# Mutating a nanobody against an Hpt domain-containing protein

The target is an Hpt domain-containing protein from Desulfobacterales.

Target sequence: MDLKILADKLGLDLEDIKELLELYIETTTADLIELKGAIDAKDASLAHAKAHSIKGGSGNLGLDKMYELAKEIDDLARVNALDGLDNIAQVMQETFNSLVEEFEQSN

Starting nanobody, numbered sequentially along the chain: QVQLVESGGGLVQPGGSLRLSCAASRSLSEFFITGWYRQAPGKERESVASHRLSGSIYYADSVKGRFTISRDNAKNTVYLQMNSLKPEDTAVYYCTTIEFSDFGVSWGQGTQVTVSS

All structures and effects on binding described here come from computational prediction, not from measurement.

## Trial 1: Arg52Phe, Glu99Asp and Asp102Thr

With Arg52Phe in CDR2 and Glu99Asp and Asp102Thr in CDR3, predicted binding is weaker. In the starting nanobody, Arg52 forms salt bridges with the target's Asp16 and Glu19, Asp102 hydrogen-bonds to the target's Asn60, and Glu99 has no stable contact. Phenylalanine cannot form those salt bridges, but the variant has no reliable pose, so the cause is uncertain. The starting design remains the parent sequence.

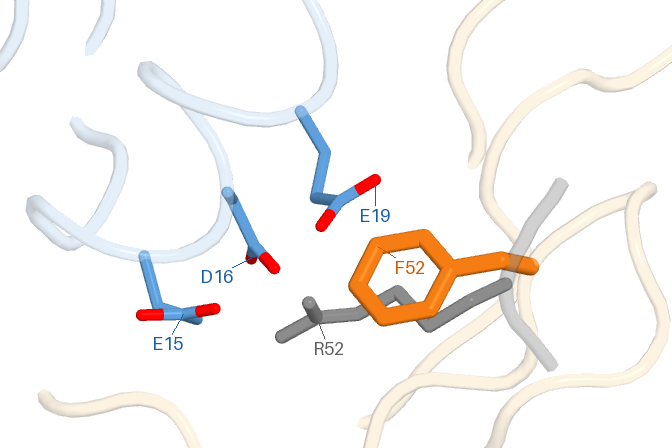
Arg52Phe near the target's Glu15, Asp16 and Glu19, with the old side chain in gray, the new one in orange and target residues in blue. Only one of the repeated predictions is pictured each time, with dashes for its possible hydrogen bonds; the text counts only contacts that most of the models share.

## Trial 2: Tyr58Arg

Tyr58Arg in CDR2 is favored by the calculation. The tyrosine has no stable contact, whereas the arginine forms salt bridges with the target's Asp13 and Asp16 and packs against its Glu15. A positive charge probably suits this acidic patch. Elsewhere, the binder's Ile98 gains packing against the target's Leu12 and Leu20, while the binder's Phe32, Arg52 and Asp102 lose some contact. The variant becomes the parent sequence.

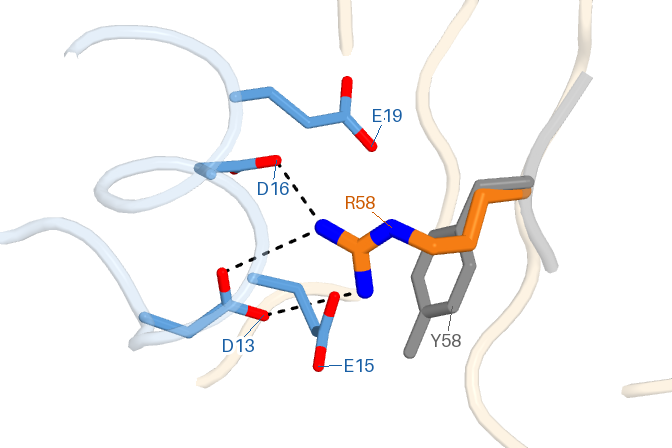
Tyr58Arg with the target's Asp13, Glu15, Asp16 and Glu19.

## Trial 3: Arg52Trp, Leu53Val and Asp102Thr

The combination of Arg52Trp and Leu53Val in CDR2 with Asp102Thr in CDR3 underperforms in silico. Trp52 gives up the arginine's salt bridges and instead packs against the target's Asp16, Glu19 and Leu23. Position 53 stays out of steady contact, and Thr102 keeps the backbone hydrogen bond to the target's Asn60. The binder's Phe32, Ile98 and Phe100 also lose packing, so no single cause stands out. The mutations are dropped.

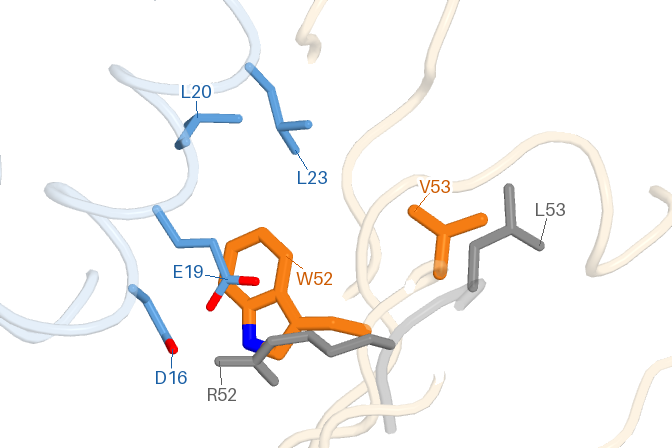
Arg52Trp and Leu53Val with the target's Asp16, Glu19, Leu20 and Leu23.

## Trial 4: Arg52Trp

Arg52Trp alone gives weaker predicted binding. The indole lies against the target's Asp16 and Glu19 without pairing with their charges. The binder's Arg58 also loses its salt bridge to the target's Asp13, and the binder's Phe32 and Phe100 lose packing. In this background, the ring apparently does not make up for the lost interactions, and the parent sequence keeps Arg52.

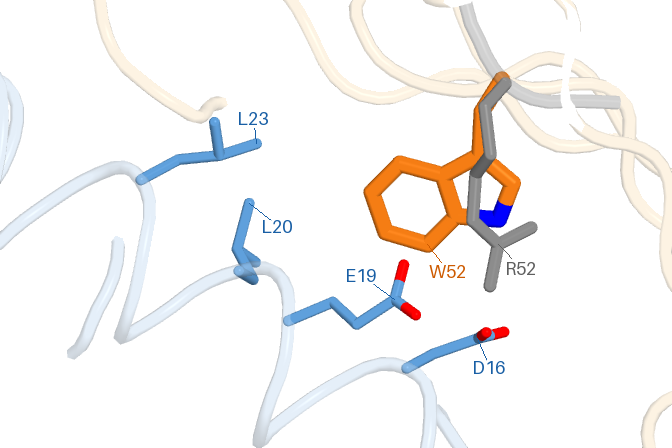
Arg52Trp with the target's Asp16, Glu19, Leu20 and Leu23.

## Trial 5: Arg58Leu

Arg58Leu in CDR2 is disfavored by the calculation. The salt bridges to the target's Asp13 and Asp16 disappear, and the leucine only grazes its Glu15, although the binder's Arg52 regains packing against the target's Glu19. A hydrophobic side chain seems a poor match for these carboxylates. Arg58 is retained.

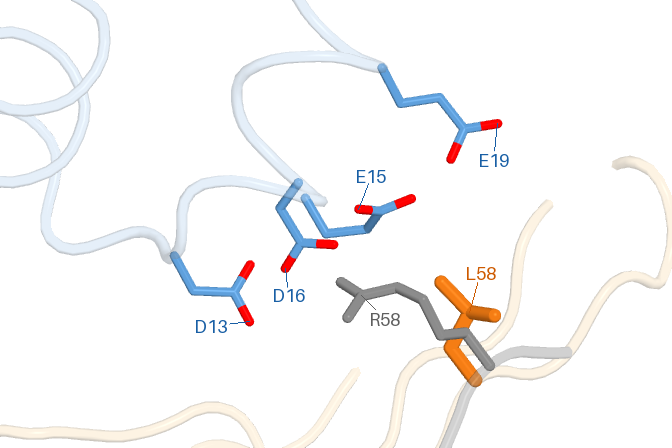
Arg58Leu with the target's Asp13, Glu15, Asp16 and Glu19.

## Trial 6: Arg58Asp and Phe103Asp

Predicted binding is much weaker with Arg58Asp in CDR2 and Phe103Asp in CDR3. In the parent sequence, Arg58 faces the acidic patch, and Phe103 sits among the target's Leu20, Leu23, Tyr24, Gly57 and Leu61. One aspartate would plausibly meet like charges, and the other would bury a charge in a hydrophobic pocket. The variant cannot be placed with confidence, and the two effects cannot be separated. Neither mutation is kept.

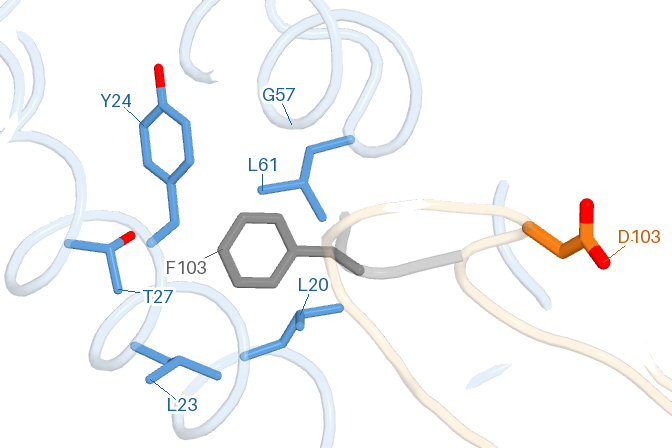
Phe103Asp, laid onto the earlier design's pose, with the target's Leu20, Leu23, Tyr24, Thr27, Gly57 and Leu61.

## Trial 7: Arg52Phe, Arg58Lys and Phe103Leu

Together, Arg52Phe, Arg58Lys and Phe103Leu underperform in silico by a wide margin. Phe52 only packs against the target's Glu19, and Lys58 pairs with the target's Glu15 in place of Asp13 and Asp16. Leu103 touches the same pocket residues as the phenylalanine, though with a smaller side chain. The binder's Ser50 gains a hydrogen bond to the target's Asp16. Lost salt bridges and a less completely filled pocket may both contribute. The parent sequence is unchanged.

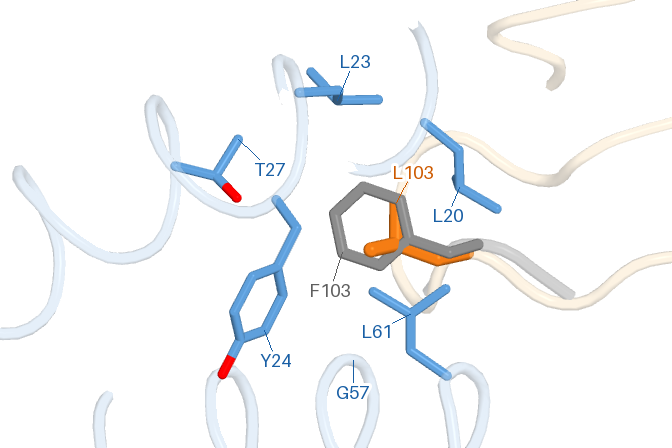
Phe103Leu with the target's Leu20, Leu23, Tyr24, Thr27, Gly57 and Leu61.

## Trial 8: Ser56Arg

Ser56Arg in CDR2 leaves predicted binding about the same. The serine has no stable contact, and the arginine forms a salt bridge with the target's Glu19. The new pair may add little because the binder's Arg52 already engages that glutamate. The mutation is not adopted in this trial.

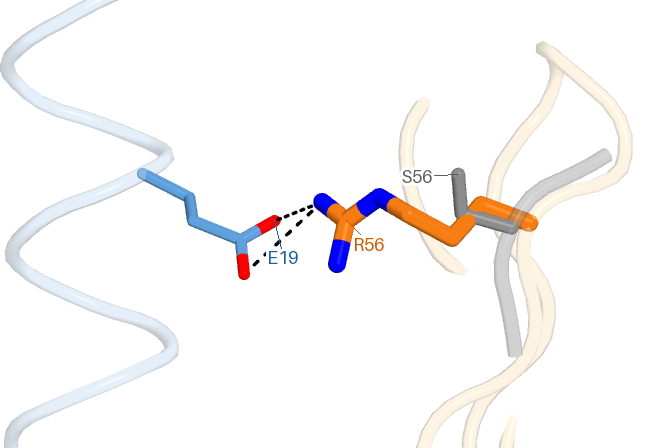
Ser56Arg with the target's Glu19.

## Trial 9: Ser50Phe

Ser50Phe in CDR2 is strongly disfavored by the calculation. The serine just brushes the target's Asp16, whereas the phenyl ring packs against it. The binder's Arg52 loses its salt bridge to that aspartate and the binder's Ile33 and Phe32 lose packing, while framework residue Ser47 gains hydrogen bonds to the target's Asp13 and Asp16. The bulky ring probably disturbs the polar network around the aspartate. Ser50 stays.

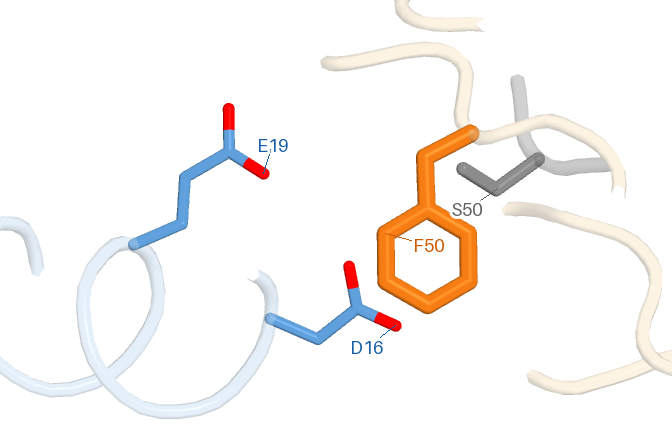
Ser50Phe with the target's Asp16 and Glu19.

## Trial 10: Gly104Leu

Gly104Leu in CDR3 outperforms the parent sequence in silico. The glycine makes only marginal contact with the target's Asn60, while the leucine packs against it, and other contacts are preserved. The side chain likely extends the buried surface next to the binder's Phe103. The mutation is carried forward.

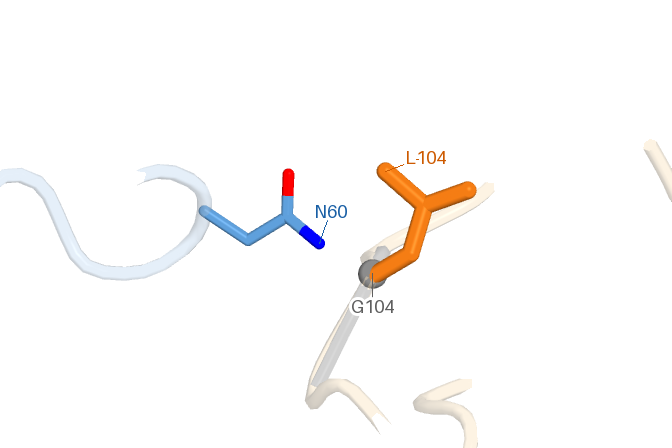
Gly104Leu with the target's Asn60.

## Trial 11: Ile33Leu and Ser56Arg

Predicted binding is stronger with Ile33Leu in CDR1 and Ser56Arg in CDR2. Leu33 packs against the target's Asp16 as the isoleucine does, and Arg56 again forms a salt bridge with the target's Glu19. Ser56Arg alone is neutral in trial 8, but that background lacks Leu104, so the gain cannot be assigned to either mutation. Both enter the parent sequence.

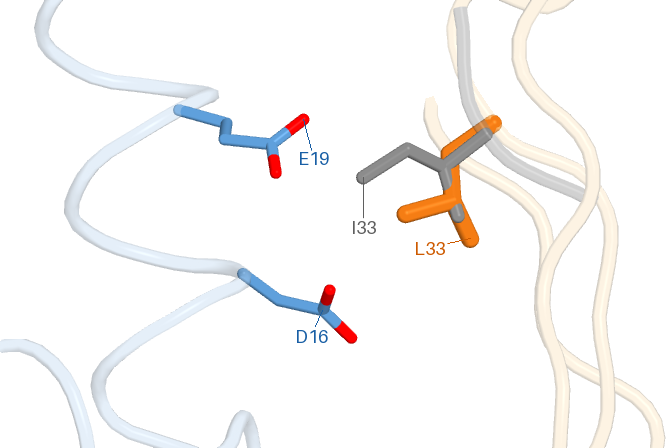
Ile33Leu with the target's Asp16 and Glu19.

## Trial 12: Arg52Trp, Leu53Val and Phe100Lys

The calculation favors Arg52Trp and Leu53Val in CDR2 combined with Phe100Lys in CDR3. Trp52 again forfeits the salt bridges, but now spans the target's Asp16, Glu19, Leu20 and Leu23. Phe100 packs against that same Leu23 in the parent sequence, whereas neither Lys100 nor Val53 has a stable contact. The binder's Phe32, Leu33 and Ile98 lose some packing.

The contrast with trials 3 and 4 suggests that context matters. The binder's Arg56 now supplies a charge partner for the target's Glu19, and removing Phe100 may give the indole room on the leucines. Neither explanation is tested in isolation. All three mutations are carried forward.

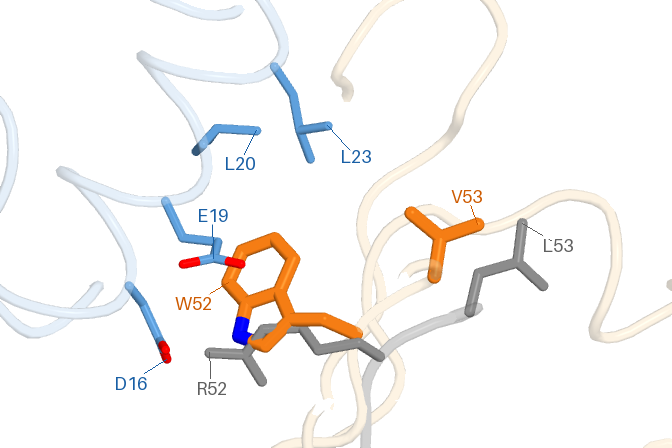
Arg52Trp and Leu53Val with the target's Asp16, Glu19, Leu20 and Leu23.

## Trial 13: Val53Ile, Glu99Asp and Asp102Thr

The calculation is essentially indifferent to Val53Ile in CDR2 with Glu99Asp and Asp102Thr in CDR3. Positions 53 and 99 have no stable contact before or after. Thr102 loses the aspartate's side-chain hydrogen bond to the target's Asn60 but keeps the backbone one, which suggests that the side-chain bond is dispensable here. The parent sequence stands.

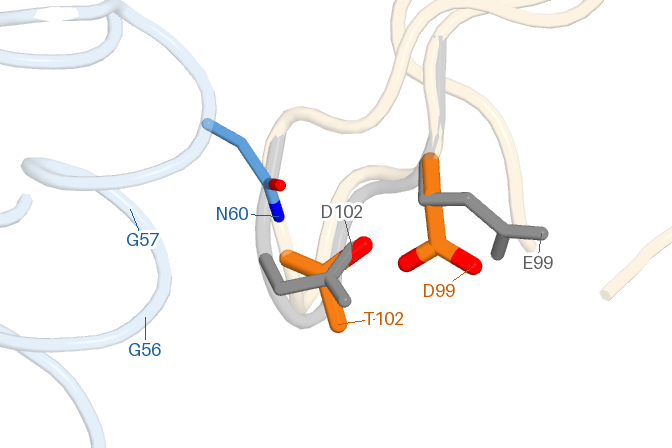
Asp102Thr and Glu99Asp with the target's Gly56, Gly57 and Asn60.

## Trial 14: Ser50Phe and Phe103Val

Ser50Phe with Phe103Val gives much weaker predicted binding. Val103 still touches the target's Leu20, Gly57 and Leu61 but no longer reaches Leu23, Tyr24 or Thr27. Phe50 presses against the target's Leu12 and Asp16, and framework residue Tyr37 loses its contacts with the target's Leu12, Asp13 and Asp16. New hydrogen bonds from the binder's Tyr37, Trp52 and Ser54 apparently do not compensate. Because Ser50Phe alone is strongly disfavored in trial 9, the valine's share is unclear. Both mutations are discarded.

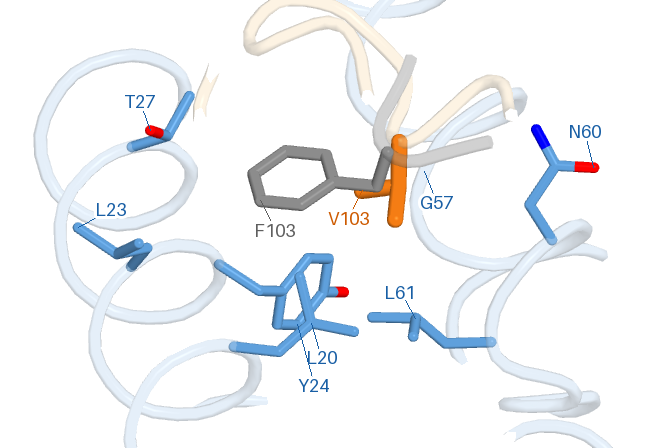
Phe103Val with the target's Leu20, Leu23, Tyr24, Thr27, Gly57, Asn60 and Leu61.

## Trial 15: Phe103Ser and Val105Tyr

The CDR3 pair Phe103Ser and Val105Tyr underperforms markedly in silico. In the parent sequence, Phe103 fills the hydrophobic pocket and Val105 packs against the target's Leu12. Serine would leave the pocket largely empty, and tyrosine may be too large for the valine's place. No dependable pose emerges to support either idea, and the pair is not retained.

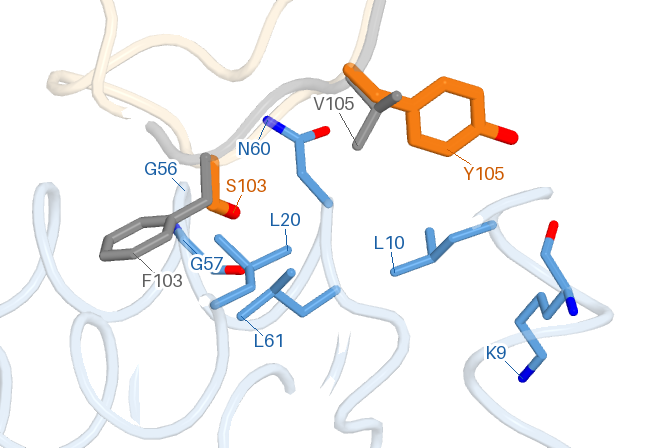
Phe103Ser and Val105Tyr, laid onto the earlier design's pose, with the target's Lys9, Leu10, Leu20, Gly56, Gly57, Asn60 and Leu61.

## Trial 16: Arg58Ser

With Arg58Ser in CDR2, predicted binding is about unchanged. The serine loses all of the arginine's contacts with the acidic patch, while the binder's Tyr37 gains packing and its Ser47 a backbone hydrogen bond, both with the target's Asp13. These contacts may offset the loss, or the interface may now depend less on Arg58 than in trial 5. The parent sequence keeps the arginine.

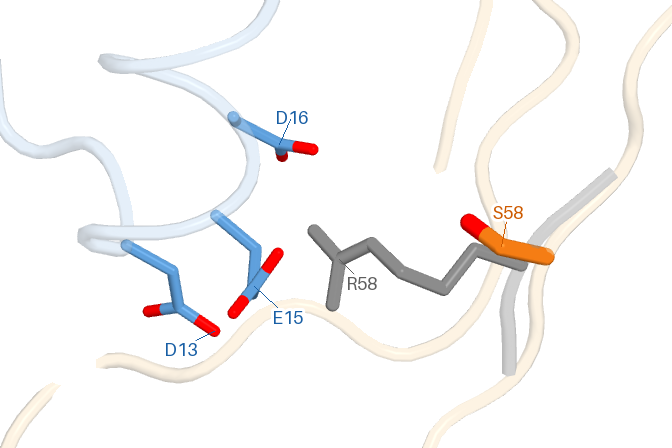
Arg58Ser with the target's Asp13, Glu15 and Asp16.

## The final design

The best design is the variant from trial 12, which carries Ile33Leu, Arg52Trp, Leu53Val, Ser56Arg, Tyr58Arg, Phe100Lys and Gly104Leu. Its predicted binding is much stronger than that of the starting nanobody, and its interface is modelled with confidence.

Final sequence: QVQLVESGGGLVQPGGSLRLSCAASRSLSEFFLTGWYRQAPGKERESVASHWVSGRIRYADSVKGRFTISRDNAKNTVYLQMNSLKPEDTAVYYCTTIEKSDFLVSWGQGTQVTVSS

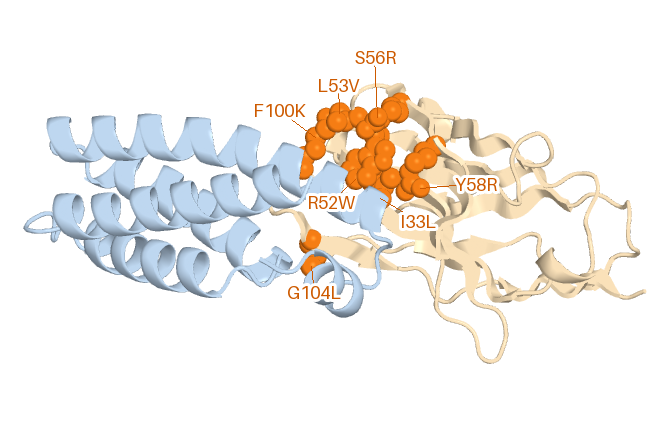
The final complex, with the target in pale blue, the binder in pale orange and side chains that differ from the start as orange spheres.

## What the predictions favor against this target

The predictions favor a large aromatic residue at binder position 103, in the pocket formed by the target's Leu20, Leu23, Tyr24, Thr27, Gly57 and Leu61. Every variant replacing Phe103 is strongly disfavored, although each also carries another mutation. Beside the pocket, the target's Asn60 suits leucine packing from position 104 and a backbone hydrogen bond from position 102, where either aspartate or threonine can serve.

The target's acidic patch of Asp13, Glu15, Asp16 and Glu19 is best met by arginines in CDR2. Arg58 is favored over tyrosine and leucine, though serine matches it in the final background. Position 52 favors arginine at first, and tryptophan appears in a favored design only alongside other changes, including Arg56 and Lys100.

Several unmutated binder residues complete the modelled interface. Phe32 and Ile98 pack against the target's Leu23 and Leu20, respectively, and Tyr37, Val105 and Trp107 against its Leu12. Tyr37 also hydrogen-bonds to the target's Asp13 and Asp16.

The calculations argue against a bulky ring at position 50, against smaller or polar residues at position 103, and against leaving the target's Glu19 without a positive partner.